# Editing an Antibody Against a U-box Domain: Lecture Notes

The target is a U-box domain-containing protein from *Emiliania huxleyi*.

Target sequence: ERPTEHICPISLQRMIEPVIAADGRTYERTAIQEWFFRGRLDSPCTREQMPHRELVPNHALRVLIRDWAQ

Starting antibody, heavy and light variable domains: VH: QVQLVQSGAEVKKPGSSVKVSCRASGGNAKLRLVSWVRQAPGQGLEWMGGIHVVVQETHYAQKFQGRVTITADASTSTAYMELSSLRSEDTAVYYCARGDIFESEETGTYSYALDYWGQGTLVTVSS VL: AIRMTQSPSSVSASVGDRVTITCRASQSINNYLAWYQQKPGKAPKLLIYSASSLWSGVPSRFSGSGSGTDFTLTISSLQPEDFATYYCQQNKSYPDTFGPGTKVDIK

Backbone model:
Amino acid sequence: ERPTEHICPISLQRMIEPVIAADGRTYERTAIQEWFFRGRLDSPCTREQMPHRELVPNHALRVLIRDWAQ
Amino acid sequence: QVQLVQSGAEVKKPGSSVKVSCRASGGNAKLRLVSWVRQAPGQGLEWMGGIHVVVQETHYAQKFQGRVTITADASTSTAYMELSSLRSEDTAVYYCARGDIFESEETGTYSYALDYWGQGTLVTVSS
Amino acid sequence: AIRMTQSPSSVSASVGDRVTITCRASQSINNYLAWYQQKPGKAPKLLIYSASSLWSGVPSRFSGSGSGTDFTLTISSLQPEDFATYYCQQNKSYPDTFGPGTKVDIK
């Protein structure tokens, strides 16, 4: 069973390009970008306002997701 | 269709605890958000709290803070609500409801709604 | 927490009447408001989300409007199956508070 940490909180799908948002949480890049595009600047998880829209690749998690053996 | 099935009715004594389960099945039964809402006899709906199932974060109404614990198991698509230190005022029907994100037809923005509800669980607190 | 009020608390109306229910938030909730219908002995059902977006399968006689603090639910031509209690709920900020409900009785 794939760890839930591999699943995007927005898309509910396995992440391919995990990125860290300003709320400290990891999302699929395209999903959080769509969230911002659709006018939401609050956290999809907490509803607290994010201070910025910068996204940082989560390289460690990307490797773990990619290398999952089952 | 998605169904939310709750555990059966319970009769409890004051001072005890109750734990109600809520299992999602059928269709696209993935859980993003689960809210717990109660309704005392003849009264309106009262939001108790909720959990984001993927990130396991909880939020509680201040009235229940310290007495309610909401948990969820994504692998079984099941959420739980436990209410402790029960009193007669806690007699109510307790509902679970699935929360999800939907695109507004007019604005294209995202918003939340509780799209599927469990059948309700009557909890009676009496001595 | 954001307080929600509804008006009227109850209404008696005839089949075919237009019924309007109002909901007011204690602070701006943009359009983050949902409406639910609850029939006696049953779980609530979603009618409207995002203030004005009609949920799938809901008859077109139901409509929602408003933004900010003032919202309305309108039933354009009341039907016998619309006997129920209607609740608004804000979902902008936790806790996701409900209004007190409006009971619609059909004469």

Every structure and every binding outcome in these notes is computed; none has been measured.

## H:arginine 32 to asparagine, with H:tyrosine 110 to proline

H: marks the binder's heavy chain and L: its light chain, each numbered sequentially; residues without a prefix belong to the target. In the first heavy-chain loop, H:Arg32 hydrogen-bonds through its side chain to the backbone of Pro9 and Ile10 and touches Leu12. In the third, H:Tyr110 lies against Glu34, Trp35 and Arg38, and its backbone hydrogen-bonds to Arg40.

This pair of edits likely makes the mutant a looser binder than the incumbent, which stays as it is. H:Asn32 keeps Leu12 and the bond to Pro9 but loses the one to Ile10. H:Pro110 reaches Trp35 and Arg40 without the backbone bond. Nearby, H:Phe102 gains Ile10, while H:Glu103 loses its salt bridge with Arg38 and H:Thr109 its contact there. Proline probably covers this surface less well than tyrosine's large ring, though the two edits can't be separated.

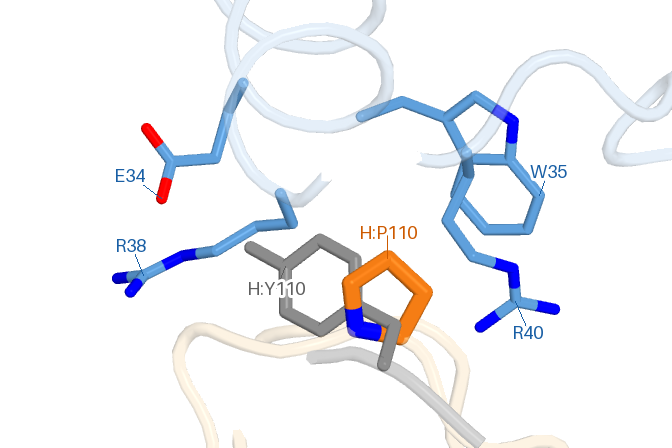
H:tyrosine 110 to proline beside Glu34, Trp35, Arg38 and Arg40, with the old side chain gray, the new one orange and target residues blue. Here and below, any dashes link polar atoms that lie close in one sampled model; the text follows the consensus of the predictions, so the two can differ.

## H:arginine 32 to alanine, with L:tyrosine 94 to phenylalanine

The same H:Arg32 is edited again, now alongside L:Tyr94, a third-loop residue of the light chain that rests on Thr46 and Arg47.

Carrying both edits, the antibody is probably a weaker binder than the incumbent, which is kept. H:Ala32 still meets Leu12 but makes no hydrogen bonds, and L:Phe94 keeps both of its neighbors. One likely factor is alanine's small size, which leaves little side chain to cover Leu12. The pairing prevents a firm assignment.

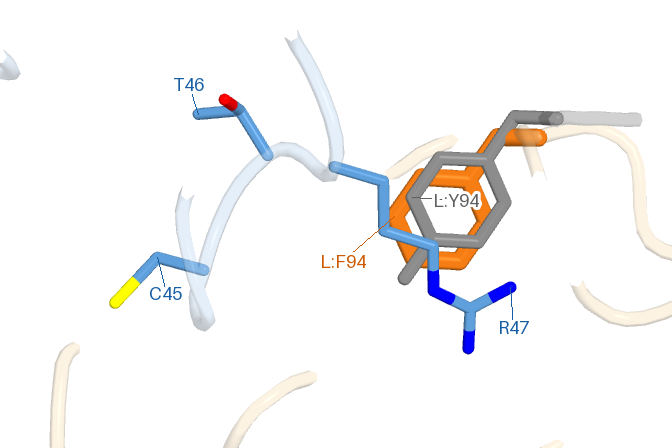
L:tyrosine 94 to phenylalanine, shown with Cys45, Thr46 and Arg47.

## L:tyrosine 94 to aspartate, with L:aspartate 96 to glutamate

Both edits fall in the light chain's third loop. L:Tyr94 covers Thr46 and Arg47, and L:Asp96 forms a salt bridge with Arg47.

The predicted effect on binding is strongly unfavorable, and neither edit is carried forward. The model gives no trustworthy placement for this mutant, so its contacts can't be read. Both new side chains are negative and face a positive arginine, which suggests that charge alone is not enough here.

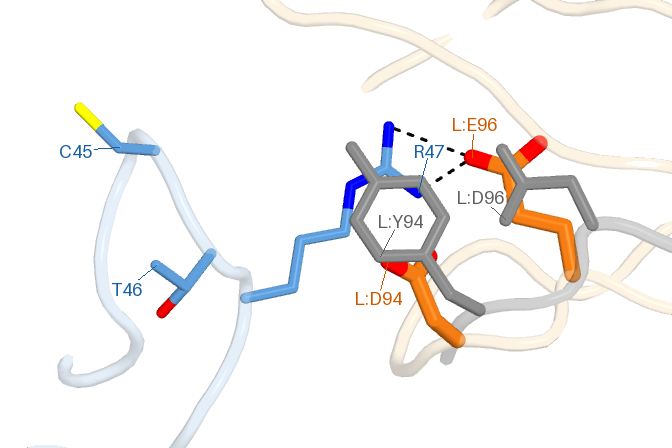
L:tyrosine 94 to aspartate and L:aspartate 96 to glutamate, near Cys45, Thr46 and Arg47.

## H:lysine 30 to valine, with L:aspartate 96 to glutamine

H:Lys30, in the first heavy-chain loop, lies along Leu12. L:Asp96 is the salt-bridge partner of Arg47.

Together these edits likely make the mutant a much looser binder than the incumbent, which remains in place. Again the predicted pose is too uncertain to interpret. Glutamine is neutral and can't replace the charge pairing with Arg47, a plausible part of the loss. The share due to valine is unknown.

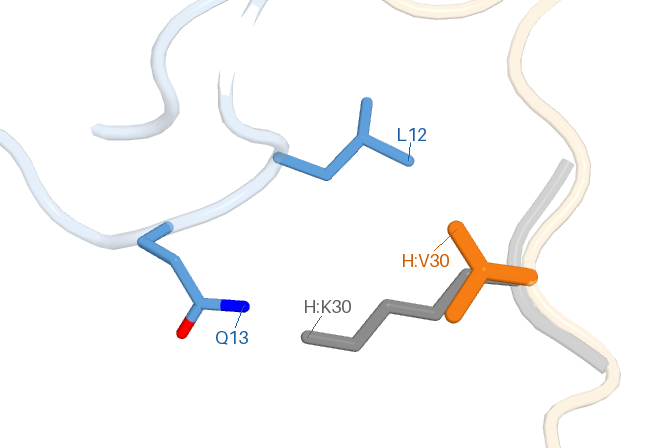
H:lysine 30 to valine, laid onto the earlier design's pose, with Leu12 and Gln13.

## H:tyrosine 110 to leucine

This edit stands alone. H:Tyr110 touches Glu34, Trp35 and Arg38, with a backbone hydrogen bond to Arg40.

Carrying leucine here, the antibody is probably no different a binder from the incumbent, and the tyrosine stays. H:Leu110 gives up Glu34 but keeps Trp35, Arg38 and the backbone bond. Leucine is also sizeable and nonpolar, which may be most of what the position asks for.

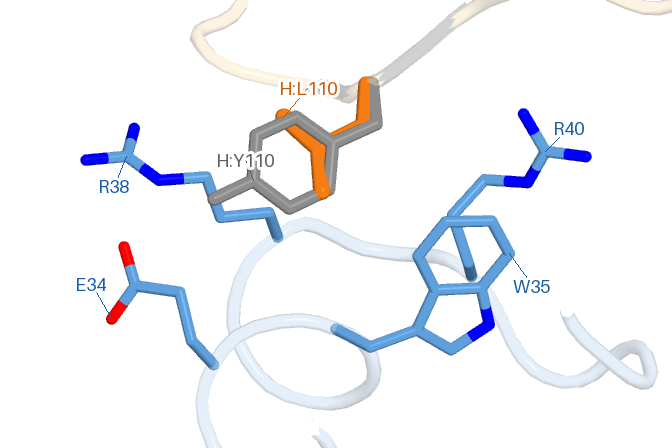
H:tyrosine 110 to leucine, with Glu34, Trp35, Arg38 and Arg40.

## H:valine 54 to isoleucine, with H:valine 55 to alanine

These neighbors sit in the second heavy-chain loop. H:Val54 touches Ile7, and H:Val55 touches Pro9 and Cys45.

The predicted effect on binding is favorable, and both edits enter the new incumbent. H:Ile54 now reaches Pro9 as well as Ile7, H:Ala55 keeps only Cys45, and H:Glu57 gains contact with Thr46. Isoleucine's extra bulk suits a nonpolar patch, a likely contribution, but the edits arrive together and share the credit.

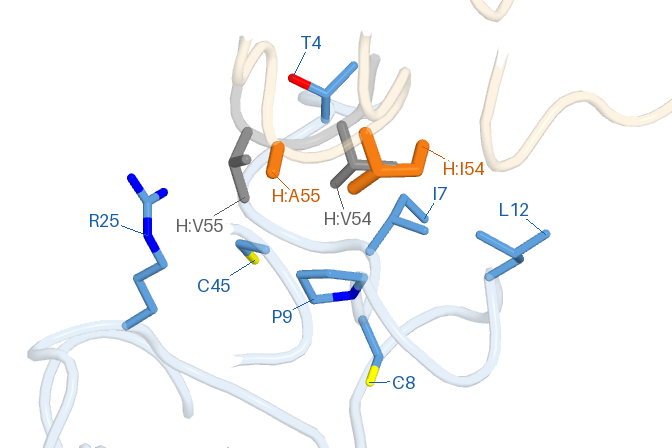
H:valine 54 to isoleucine and H:valine 55 to alanine, among Thr4, Ile7, Cys8, Pro9, Leu12, Arg25 and Cys45.

## H:serine 111 to aspartate

H:Ser111, in the third heavy-chain loop, only grazes Arg40.

Aspartate likely makes this mutant a looser binder than the incumbent, which is unchanged. H:Asp111 still only grazes Arg40, with no salt bridge despite the opposite charges. Meanwhile H:Tyr110 loses Arg40, and H:Tyr112 loses both Arg40 and Arg47. The cost therefore seems to come through the neighboring tyrosines.

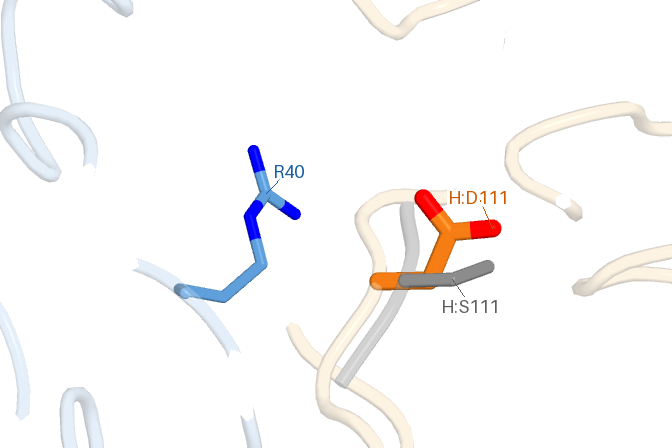
H:serine 111 to aspartate, near Arg40.

## H:glutamate 57 to aspartate, with L:tyrosine 94 to aspartate

H:Glu57, in the second heavy-chain loop, holds a salt bridge with Arg25 and also lies against Arg25, Cys45 and Thr46. L:Tyr94 covers Thr46 and Arg47.

Carrying both aspartates, the antibody is probably a weaker binder than the incumbent, which is retained. H:Asp57 keeps the salt bridge and touches Cys45 and Thr46, while L:Asp94 keeps only Arg47. Around them, H:Ile54 loses Ile7 and H:His59 trades Thr46 for Arg47. H:His52 gains Cys45, and L:Tyr32 gains a hydrogen bond to the backbone of Gly39. Both new side chains are smaller, which may cost coverage; which edit matters more is unclear.

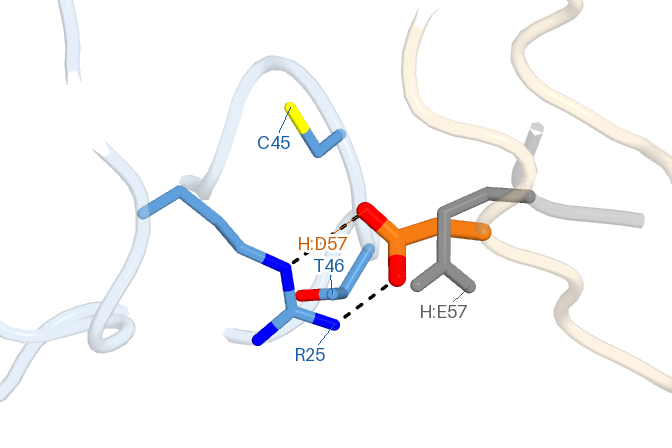
H:glutamate 57 to aspartate, with Arg25, Cys45 and Thr46.

## H:tyrosine 110 to glutamate

In the current incumbent, H:Tyr110 touches Glu34, Trp35, Arg38 and Arg40, and its backbone hydrogen-bonds to Arg38 and Arg40.

The predicted effect on binding is strongly unfavorable, so tyrosine remains. H:Glu110 does form a salt bridge with Arg38 and keeps Trp35 and the backbone bond to Arg40. It loses Glu34, the side-chain contact with Arg40 and the backbone bond to Arg38. Contacts also disappear from H:His59, H:Thr109 and H:Tyr112, while H:Lys30 gains Leu12 and H:Arg32 gains Ile10. A charged group is probably a poor substitute for an aromatic ring against Trp35, even with an arginine close by.

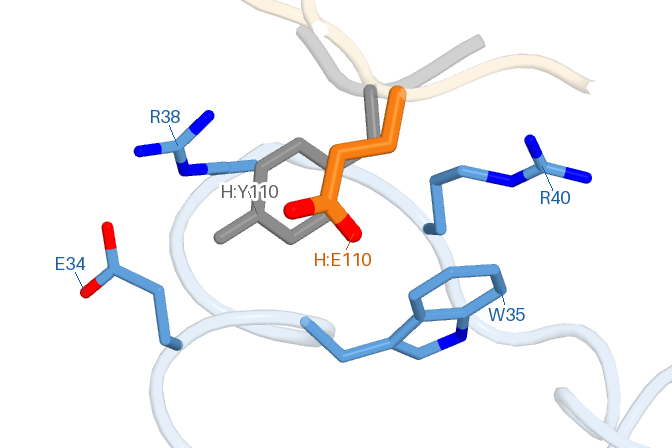
H:tyrosine 110 to glutamate, beside Glu34, Trp35, Arg38 and Arg40.

## H:arginine 32 to leucine, with H:leucine 33 to glutamate

H:Arg32 bonds to the backbone of Pro9 and Ile10 and touches Leu12. Its neighbor H:Leu33 has no steady contact with the target.

These edits likely make the mutant a tighter binder than the incumbent, and both are carried forward. H:Leu32 gives up the hydrogen bonds but stays on Leu12, and H:Glu33 forms a new salt bridge with Arg47. H:Lys30 gains Leu12 and H:His52 gains Cys45. The new pairing of opposite charges is a plausible source of the gain, though leucine's share can't be isolated.

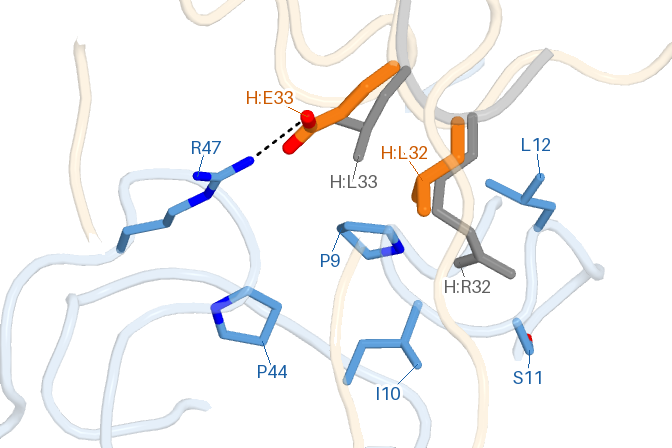
H:arginine 32 to leucine and H:leucine 33 to glutamate, with Pro9, Ile10, Ser11, Leu12, Pro44 and Arg47.

## H:tyrosine 110 to leucine, on the new background

The edit returns in the updated antibody, where H:Tyr110 touches Glu34, Trp35, Arg38 and Arg40 and makes backbone bonds to both arginines.

Carrying it, the antibody is probably no different a binder from the incumbent, which keeps its tyrosine. H:Leu110 loses only Glu34; the other contacts and both backbone bonds persist. Nonpolar bulk again appears sufficient.

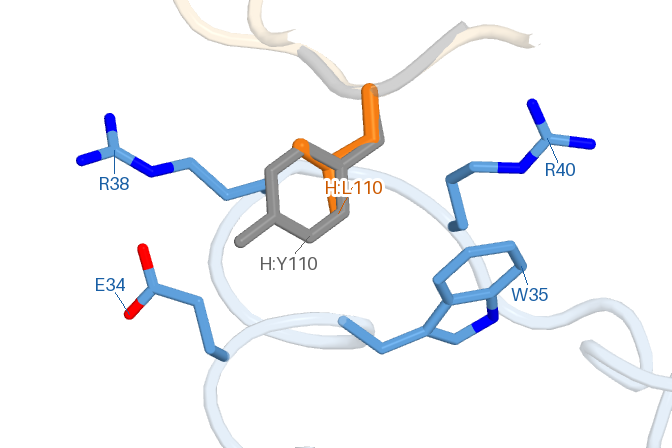
H:tyrosine 110 to leucine in the updated antibody, with Glu34, Trp35, Arg38 and Arg40.

## H:threonine 109 to lysine, with H:serine 111 to lysine

These third-loop residues flank H:Tyr110. H:Thr109 touches Arg38, and H:Ser111 grazes Arg40.

The predicted effect on binding is strongly unfavorable, and both edits are dropped. No reliable pose emerges, so the new contacts are unknown. Two added positive charges near Arg38 and Arg40 would be expected to repel them, a likely reason for the loss.

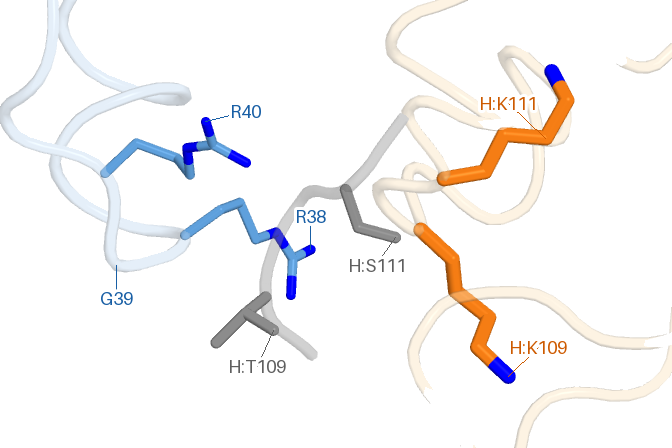
H:threonine 109 to lysine and H:serine 111 to lysine, laid onto the earlier design's pose, near Arg38, Gly39 and Arg40.

## H:tyrosine 110 to aspartate, with H:tyrosine 112 to glutamate

H:Tyr110 has the contacts described above. H:Tyr112 touches Trp35, Arg40 and Arg47, and its side chain hydrogen-bonds to the backbone of Pro44.

Replacing both likely makes the mutant a much looser binder than the incumbent, which stands. H:Asp110 forms a salt bridge with Arg38, touches Arg40 and keeps its backbone bond there; H:Glu112 forms a salt bridge with Arg40. L:Tyr32 also gains a hydrogen bond to Arg40. However, neither new side chain touches Trp35, and H:Glu103 loses its salt bridge with Arg38. H:Lys30 and H:His52 lose contacts too. The new charge pairs probably don't repay the loss of two aromatic rings.

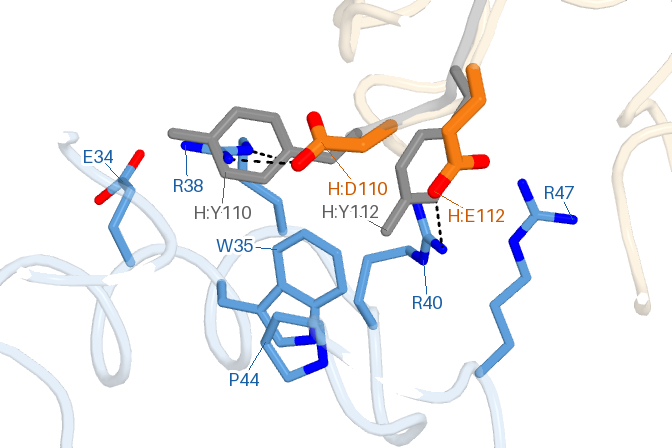
H:tyrosine 110 to aspartate and H:tyrosine 112 to glutamate, with Glu34, Trp35, Arg38, Arg40, Pro44 and Arg47.

## H:isoleucine 101 to leucine, with L:asparagine 91 to serine

H:Ile101, in the third heavy-chain loop, rests on Trp35. L:Asn91, in the light chain's third loop, hydrogen-bonds to Arg47 through its backbone.

Carrying this pair, the antibody is probably a weaker binder than the incumbent, which is kept. Both residues retain their contacts, and the one recorded loss is between H:Tyr112 and Arg40. The contacts don't convincingly explain the result.

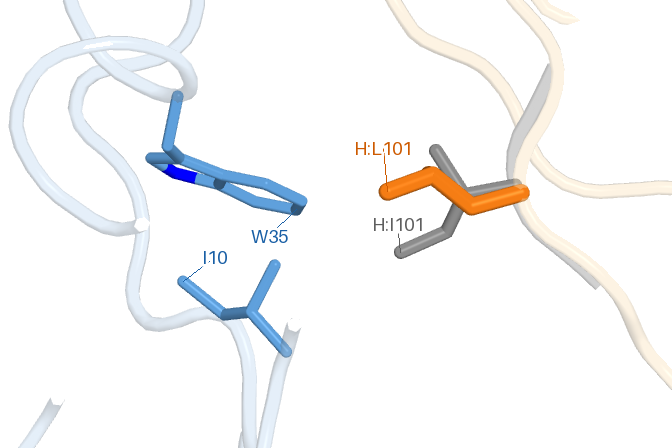
H:isoleucine 101 to leucine, near Ile10 and Trp35.

## H:leucine 32 to glutamine, with H:tyrosine 110 to threonine

H:Leu32, now part of the incumbent, touches Leu12. H:Tyr110 still spans Glu34, Trp35, Arg38 and Arg40, with its two backbone bonds.

The predicted effect on binding is strongly unfavorable, and neither edit is adopted. H:Gln32 restores side-chain hydrogen bonds to the backbone of Pro9 and Ile10 and keeps Leu12. H:Thr110 retains only Arg38, losing both backbone bonds, and H:Thr109 loses Arg38. Threonine is probably too small to cover Trp35, though glutamine may contribute to the loss.

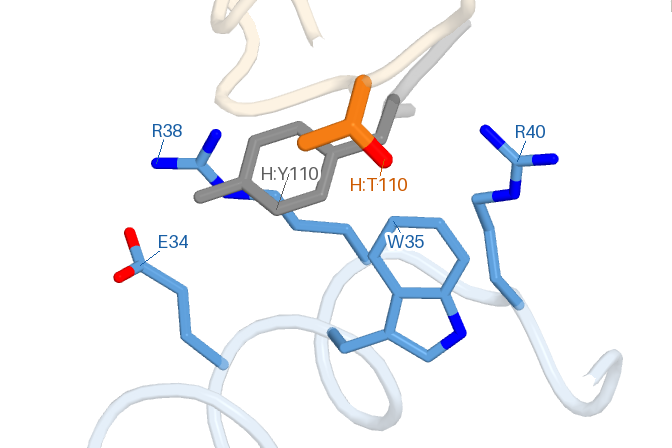
H:tyrosine 110 to threonine, with Glu34, Trp35, Arg38 and Arg40.

## H:isoleucine 54 to histidine, with L:asparagine 91 to glycine

H:Ile54 lies on Ile7 and Pro9. L:Asn91 contributes its backbone hydrogen bond to Arg47.

Together these edits likely make the mutant a much looser binder than the incumbent, which is unchanged. H:His54 touches Ile7 and Leu12 but not Pro9; L:Gly91 keeps its backbone bond. H:His59 gains a hydrogen bond to the backbone of Cys45, and L:Tyr32 gains one to Arg40. H:His52 loses Cys45, and H:Tyr110 loses its backbone bond with Arg38. Histidine's polarity is a likely mismatch for this nonpolar patch, but glycine's effect is not isolated.

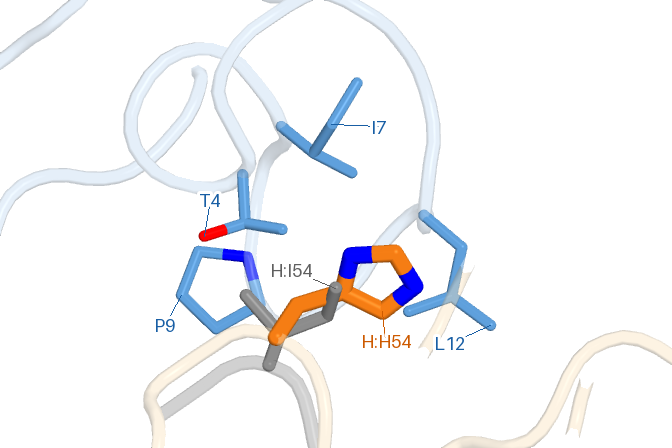
H:isoleucine 54 to histidine, among Thr4, Ile7, Pro9 and Leu12.

## H:glutamate 103 to valine

H:Glu103, in the third heavy-chain loop, touches Arg38 and forms a salt bridge with it.

Carrying valine, the antibody is probably a stronger binder than the incumbent, and the edit is carried forward. H:Val103 still touches Arg38, but the salt bridge is gone. Losing a charge pair would ordinarily look costly, so the listed contacts don't explain the gain.

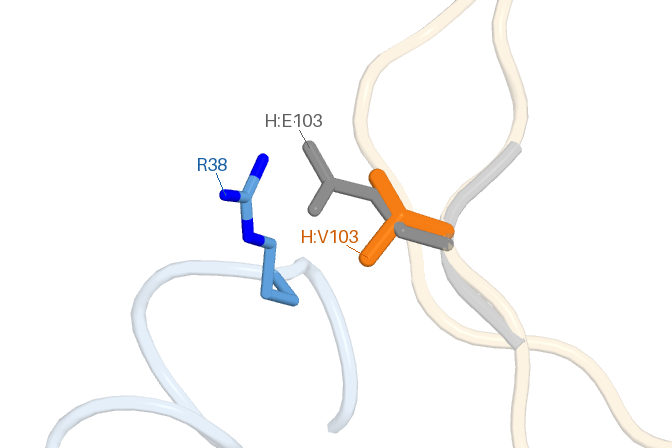
H:glutamate 103 to valine, beside Arg38.

## H:tyrosine 110 to phenylalanine

H:Tyr110 touches Glu34, Trp35, Arg38 and Arg40 and makes backbone bonds to both arginines.

The predicted effect on binding is null, and tyrosine stays. H:Phe110 reproduces every one of these contacts. The hydroxyl group, the only difference between the two side chains, appears to add little.

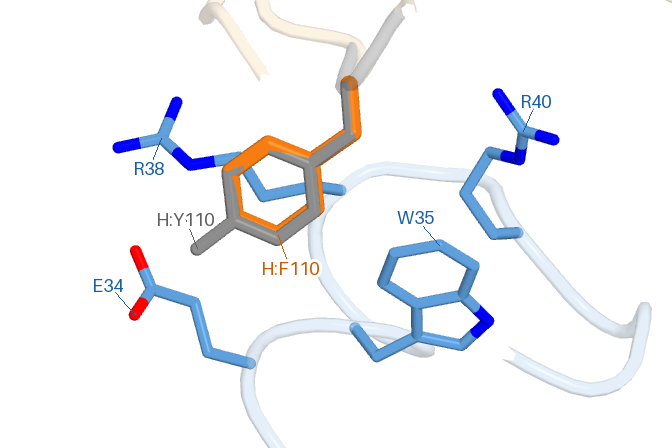
H:tyrosine 110 to phenylalanine, with Glu34, Trp35, Arg38 and Arg40.

## The final design

The best design carries H:Leu32, H:Glu33, H:Ile54, H:Ala55 and H:Val103, and is predicted to bind far more strongly than the starting antibody.

Final antibody, heavy and light variable domains: VH: QVQLVQSGAEVKKPGSSVKVSCRASGGNAKLLEVSWVRQAPGQGLEWMGGIHVIAQETHYAQKFQGRVTITADASTSTAYMELSSLRSEDTAVYYCARGDIFVSEETGTYSYALDYWGQGTLVTVSS VL: AIRMTQSPSSVSASVGDRVTITCRASQSINNYLAWYQQKPGKAPKLLIYSASSLWSGVPSRFSGSGSGTDFTLTISSLQPEDFATYYCQQNKSYPDTFGPGTKVDIK

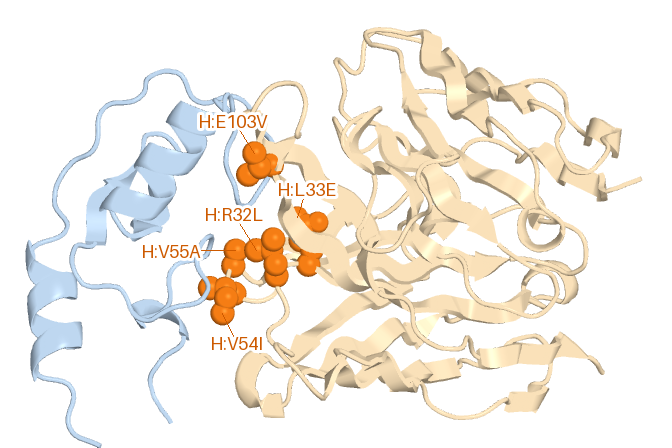
The whole final complex, with the target pale blue, the binder pale orange and the side chains that differ from the start as orange spheres.

## What this target wants from a binder

The predictions favor a large, nonpolar or aromatic side chain at H:110, over Trp35 and its neighbors. Tyrosine, phenylalanine and leucine come out alike; glutamate alone is much worse, and aspartate, threonine and proline appear only in losing pairs. H:Tyr112 is best left as an aromatic partner, though its replacement was tested only alongside another edit.

Around Ile7, Pro9 and Leu12, the predictions favor nonpolar side chains: isoleucine at H:54 and leucine at H:32. Small or polar replacements at H:32 appear in losing pairs, so their individual costs remain uncertain. Alanine at H:55 is acceptable in the winning combination.

Acidic side chains look useful where they meet a specific arginine: H:Glu57 with Arg25, and H:Glu33 and L:Asp96 with Arg47. Acid is no universal remedy for a basic surface, however. It fails at H:110 and H:111, and valine is preferred to glutamate at H:103. At H:111, the small, neutral serine is the safer choice, and adding lysines around Arg38 and Arg40 is best avoided.

On the light chain, the predictions favor keeping L:Tyr94 with L:Asp96, since every pair that alters either one scores worse. L:Asn91 bonds through its backbone, yet both pairs that change it also lose, for reasons that remain unresolved.